A tryptophan, the second of an adjacent pair, marks the binding site on the transcriptional regulator WhiB from an Actinomycetes bacterium. It belongs to a largely aromatic surface bordered by a glutamate-rich loop.

Target sequence: MENNMSELSSRSSWWGLASCQGVNPDLFFPASEQDATPALEICASCPVREVCLEHALASEEREGIWGATTPRQRREMRRSKSA

Starting minibinder, 94 residues: PSLKEFVEAFKRVQALRYALLDDDDEKIAEARAALSNGYLRIIVEFLRQNGVEFEADVDKVDVKGLSKEELLKLARDFSFVFQHQFPPAVLYSP

Modelled complex:
Amino acid sequence: MENNMSELSSRSSWWGLASCQGVNPDLFFPASEQDATPALEICASCPVREVCLEHALASEEREGIWGATTPRQRREMRRSKSA
Amino acid sequence: PSLKEFVEAFKRVQALRYALLDDDDEKIAEARAALSNGYLRIIVEFLRQNGVEFEADVDKVDVKGLSKEELLKLARDFSFVFQHQFPPAVLYSP
């Protein structure tokens, strides 16, 4: 368990607080939304899920489960902003 | 390694991942050629300096010889870890 978040000079680093830390990354790149449930459950309890989602939206992330969202959900969010 | 070097390495990993997702053989070949073990080392060392252990022996990685599936996994593993390090303004703004 990495517990050194507060000591990093990069206080914007949120990795040490993420619930997905130490989990096999493959889980967060499921082949379909049907396979996404385990990753979504982990993200649902993540204290930094909103920062994670903001990151994925800003980077226009095309795949993967980020901040308890699927790629389809993020595409919809981008279409509906400002409108 | 510096933040600038890390960002440059990150962009190469991202370019490779998206080329693989598009299954675009020309872009895959370009991105594979642009990504070296030196860039992978930069990512690992920068993460370690920021207290994040990424236990990969990147000197054993044969980027040239990996299958498309293996290369996509490599790119996903790196993207997953290093995108968590910085706010989007640091990574995706000039």

All structures and binding outcomes described here are computed predictions rather than measurements. Each candidate carries one binder substitution and is compared with the parent sequence, the best design up to that point.

## Candidate 1: Y92N

Binder Tyr92, in helix 6, rests against target Ser59. Should Y92N be adopted, the target is predicted to be held about equally tightly, so the parent sequence stands. Asparagine makes no lasting contact, suggesting that the tyrosine contributes little.

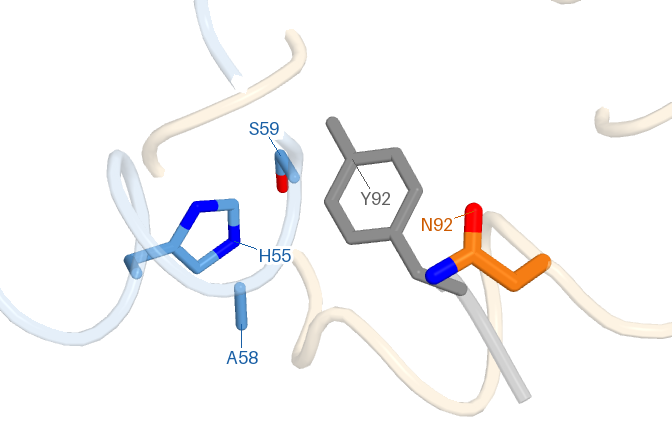
Y92N near target His55, Ala58 and Ser59, with the old side chain gray, the new one orange and target residues blue. Here and below, any dashes link polar atoms that lie close in one sampled model; only those that persist from model to model count as bonds in the text.

## Candidate 2: D77A

D77A removes a helix 5 carboxylate lying close to target Asp26. The candidate is predicted to bind more tightly and becomes the parent sequence. Ala77 packs against target Pro25, as does binder Val52. Relief of charge repulsion and added nonpolar contact probably outweigh the lost salt bridge between binder Lys73 and target Asp26.

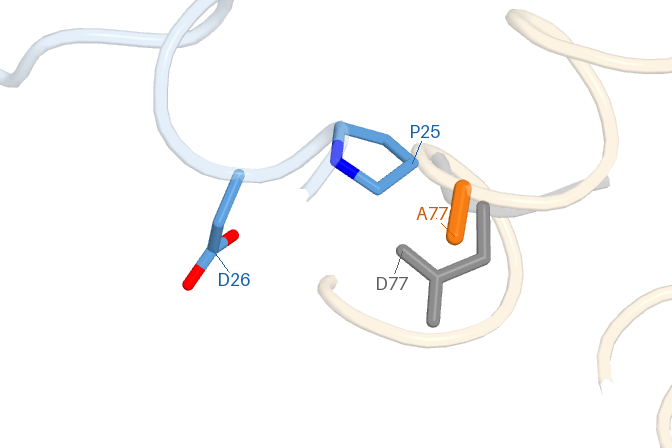
D77A beside target Pro25 and Asp26.

## Candidate 3: A77P

A77P replaces the alanine now touching target Pro25. The computed outcome for binding is a large decline, and alanine is kept. Proline still meets Pro25, but binder Val52 and Val81 lose their packing against target Pro25 and Trp15, respectively. Lacking an amide hydrogen, proline likely distorts helix 5.

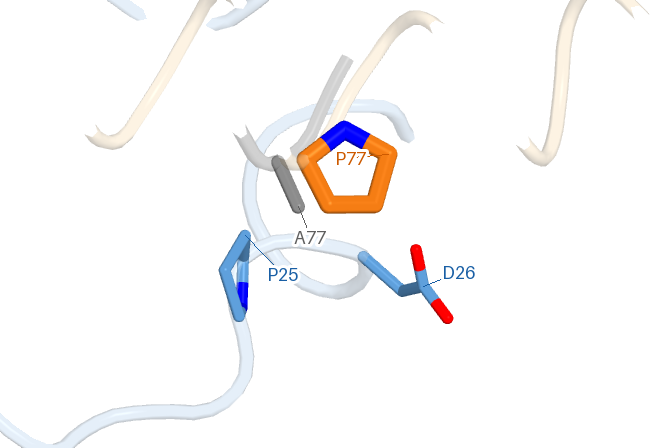
A77P beside target Pro25 and Asp26.

## Candidate 4: F86W

Binder Phe86, a loop residue, only grazes target His55. F86W seems to leave predicted affinity intact and is not retained. The larger ring reaches target Leu8 and Arg11, apparently without net benefit.

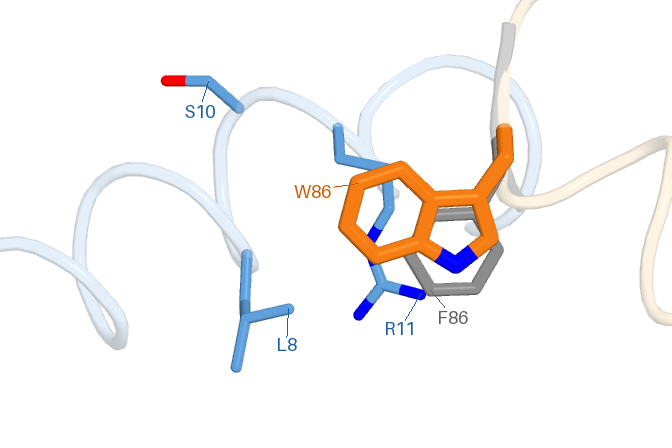
F86W with target Leu8, Ser10 and Arg11.

## Candidate 5: S79K

Binder Ser79, in helix 5, has marginal contact with target Glu61 and Trp66. Owing to S79K, the modelled complex weakens, and serine stays. Lysine forms a salt bridge with Glu61 and lies against Trp66, but binder Gln14 loses its hydrogen bond to Glu61, and binder Phe80 its packing against target Phe29. The long side chain may crowd its neighbours.

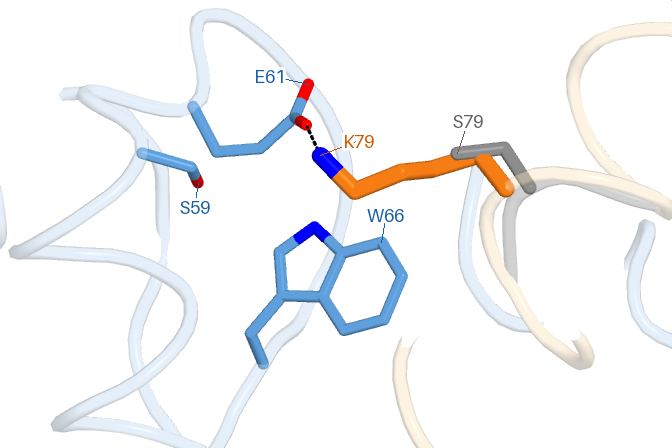
S79K with target Ser59, Glu61 and Trp66.

## Candidate 6: R12K

Binder Arg12, in helix 1, has no persistent target contact. The R12K variant's affinity is estimated to be close to that of the parent sequence, which is kept. Lysine preserves the charge and likewise stays clear of the target.

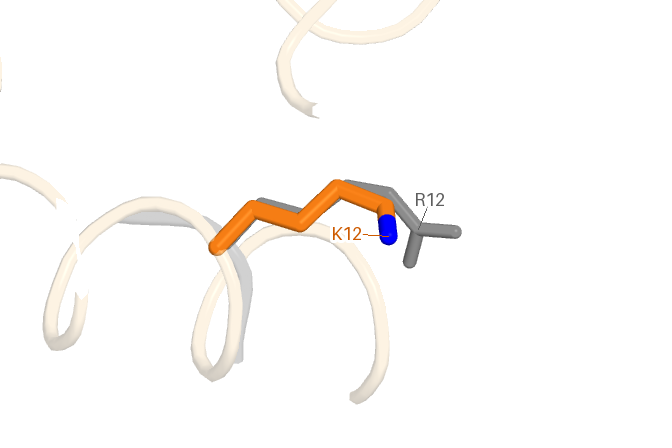
R12K, with no target residue near enough to draw.

## Candidate 7: Q85D

Binder Gln85 ends helix 5 against target Trp15. With Q85D, the target is expected to be held about as tightly as before, and glutamine remains. Aspartate keeps the Trp15 contact, which may explain why the added charge is tolerated.

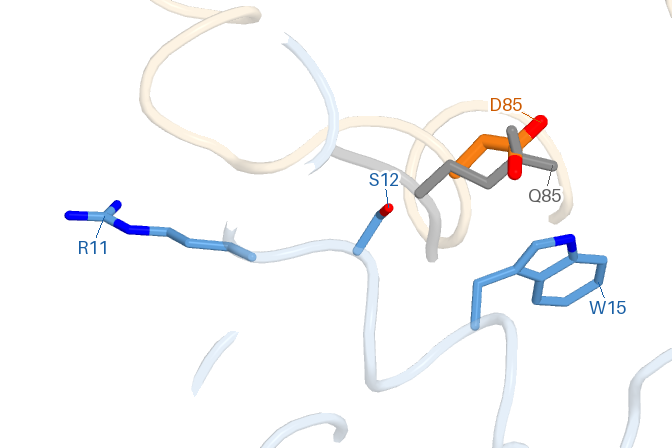
Q85D near target Arg11, Ser12 and Trp15.

## Candidate 8: Y92F

Y92F removes the hydroxyl from binder Tyr92, which now only brushes target Ser59. Predicted binding is probably indistinguishable from that of the parent sequence, which stands. Phenylalanine packs against Ser59, but this contact again appears unimportant.

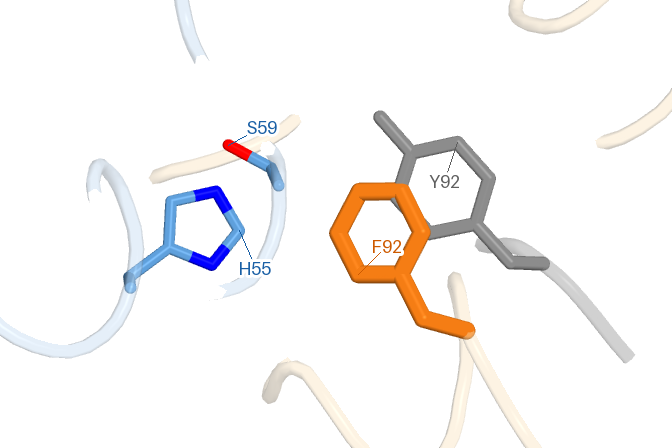
Y92F near target His55 and Ser59.

## Candidate 9: P88A

P88A replaces a helix 6 proline that leans on target His55. The computed outcome for binding is an improvement, and this becomes the parent sequence. Ala88 only skims target Ser12, while binder Leu91 gains packing against His55 and binder Tyr18 hydrogen-bonds to the backbone of target Arg62. Removing the ring may let helix 6 settle more favorably.

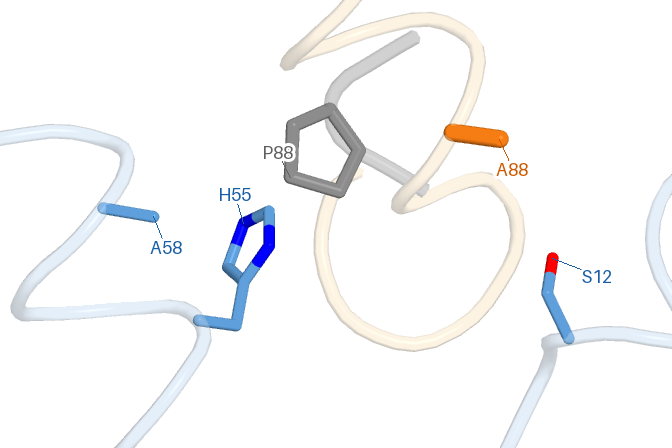
P88A with target Ser12, His55 and Ala58.

## Candidate 10: N50Y

Binder Asn50, in helix 3, scarcely reaches target Trp15. N50Y appears to leave modelled affinity unchanged and is set aside. Tyrosine packs against Trp15, and binder Gln85 gains a hydrogen bond to target Ser13, so the contacts do not explain the lack of benefit.

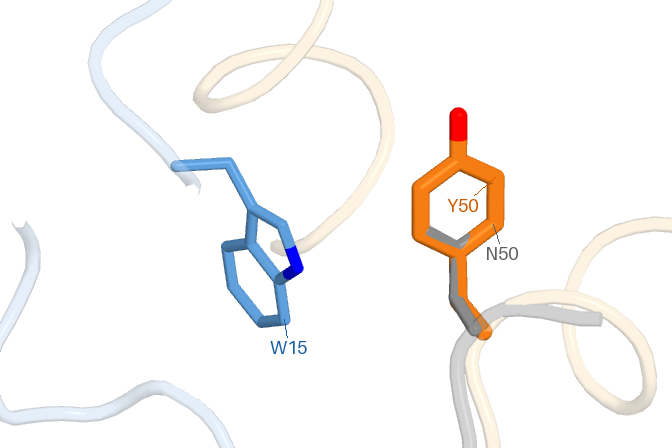
N50Y beside target Trp15.

## Candidate 11: P87K

Binder Pro87 starts helix 6, nestled among target Ser12, Ser13, Trp14 and His55. With P87K, the predicted complex weakens, so proline is retained. Lysine makes only glancing contact with Trp14 and His55, and binder Val90 and Leu91 lose their packing against His55. The compact ring probably seats the whole helix.

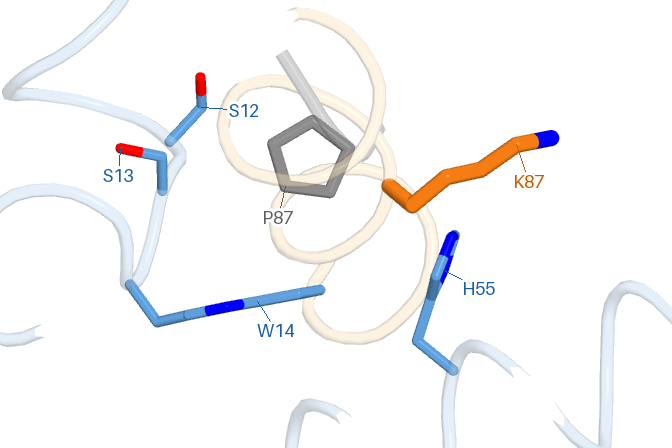
P87K among target Ser12, Ser13, Trp14 and His55.

## Candidate 12: R17Y

Binder Arg17, in helix 1, forms salt bridges with target Glu61 and Glu63. The R17Y variant's affinity is estimated to be lower than that of the parent sequence, and arginine stays. Tyrosine offers a hydrogen bond to Glu63, likely a poor exchange for a positive charge spanning both carboxylates.

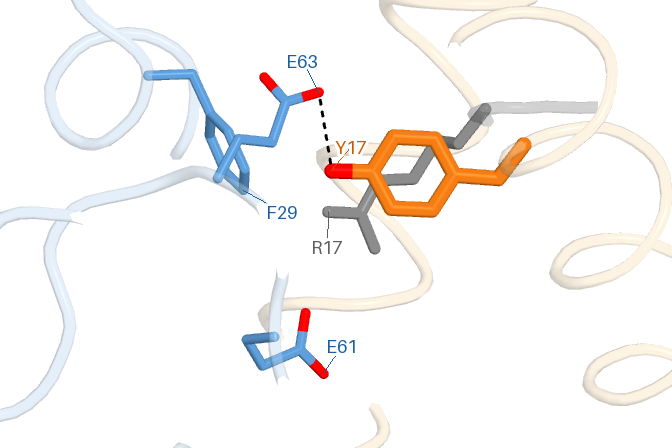
R17Y with target Phe29, Glu61 and Glu63.

## Candidate 13: L91Q

Binder Leu91, in helix 6, covers target His55, Ala58 and Ser59. Should L91Q be adopted, the target is predicted to be held more weakly, so leucine is kept. Glutamine touches His55 and Ala58 only lightly, suggesting that this helical face prefers a nonpolar partner.

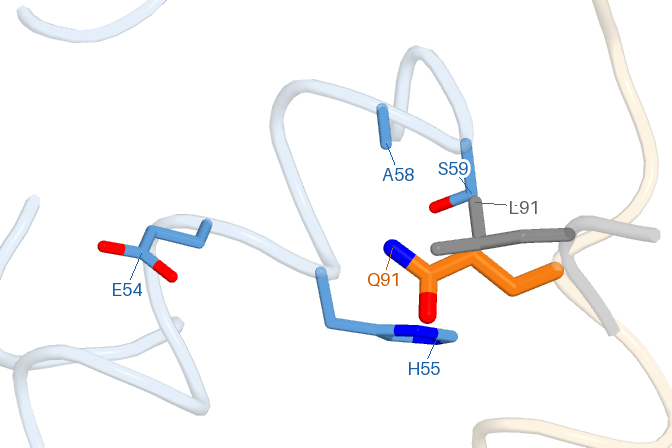
L91Q with target Glu54, His55, Ala58 and Ser59.

## Candidate 14: Y18E

Y18E replaces a helix 1 tyrosine that lies against target Arg62 and hydrogen-bonds to its backbone. Computed binding is much like that of the parent sequence, which is retained. Glutamate keeps the packing and trades the hydrogen bond for a salt bridge to Arg62, apparently an even exchange.

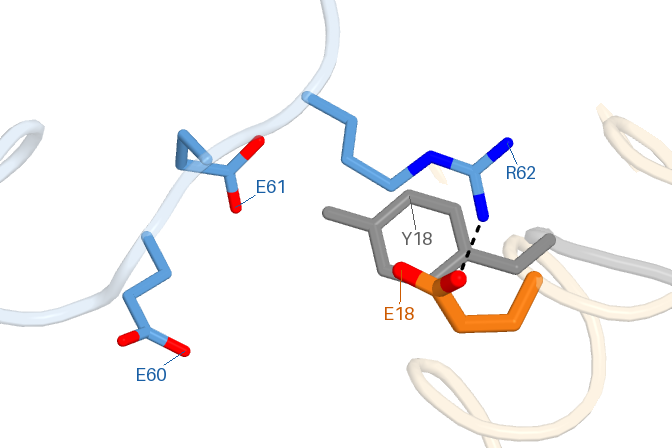
Y18E near target Glu60, Glu61 and Arg62.

## Candidate 15: Q85I

Q85I places a β-branched residue where binder Gln85 meets target Trp15. The predicted outcome for binding is a steep decline, and glutamine remains. Isoleucine holds no stable contact, and the binder shifts on the target. Since aspartate is tolerated, branching or lost polarity at this helix end is a likelier cause than loss of the amide itself.

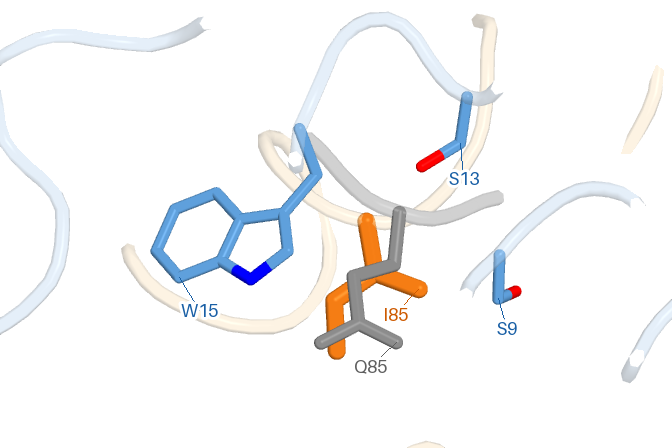
Q85I near target Ser9, Ser13 and Trp15.

## Candidate 16: F78V

Binder Phe78, in helix 5, makes no sustained contact with the target. F78V seems to diminish predicted affinity greatly and is dropped. Valine also makes none, yet binder Pro87 loses its packing against target Trp14 and His55. The phenyl ring may support the binder's own fold and thereby position the interface.

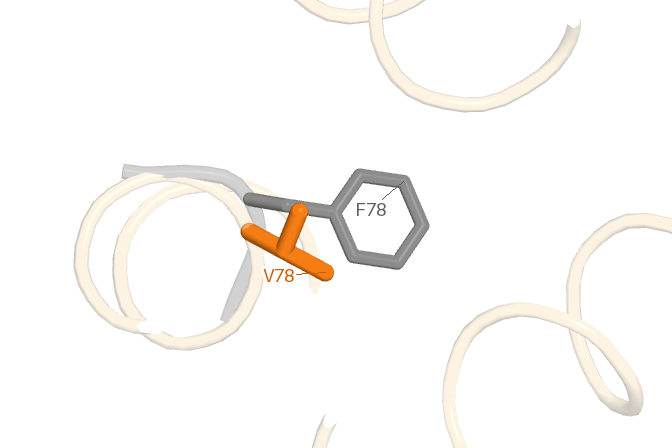
F78V, with no target residue within drawing range.

## Candidate 17: R76I

Binder Arg76, in helix 5, lies along target Phe29 and forms a salt bridge with target Glu63. Owing to R76I, the modelled complex weakens, and arginine is kept. Isoleucine preserves only the Phe29 contact, implying that the charge pairing matters.

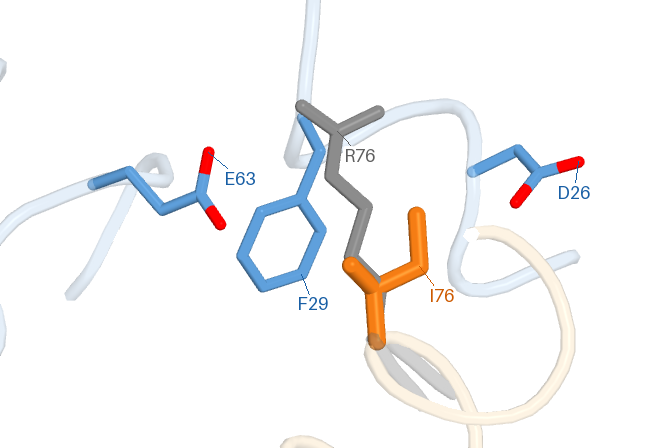
R76I with target Asp26, Phe29 and Glu63.

## Final design and target preferences

The best design carries D77A and P88A. It is predicted to bind far better than the starting design, with moderate confidence in the modelled interface.

Final sequence: PSLKEFVEAFKRVQALRYALLDDDDEKIAEARAALSNGYLRIIVEFLRQNGVEFEADVDKVDVKGLSKEELLKLARAFSFVFQHQFPAAVLYSP

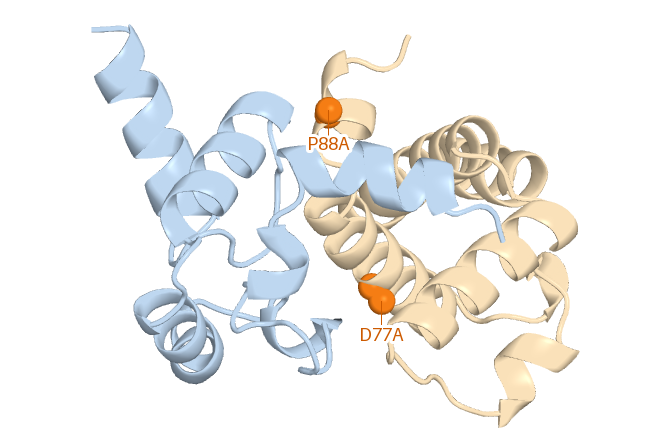
The final complex, with the target pale blue, the binder pale orange and the D77A and P88A side chains as orange spheres.

In the models, binder helix 5 carries the central interface. Its Phe80, Val81, Gln83 and His84, none varied here, together cover target Trp14, Trp15, Phe28, Phe29 and Trp66. The predictions favor arginines at binder positions 17 and 76 facing the acidic loop, and a small, uncharged, helix-compatible residue at 77. In helix 6 they favor proline at 87, alanine at 88 and a hydrophobic side chain at 91. Binder positions 12, 18, 50, 86 and 92 tolerate the substitutions tried.

The predictions argue against an acidic residue or proline at binder position 77, lysine at 79 and isoleucine at 85. They also favor keeping the bulky ring of binder Phe78, although it does not itself engage the target.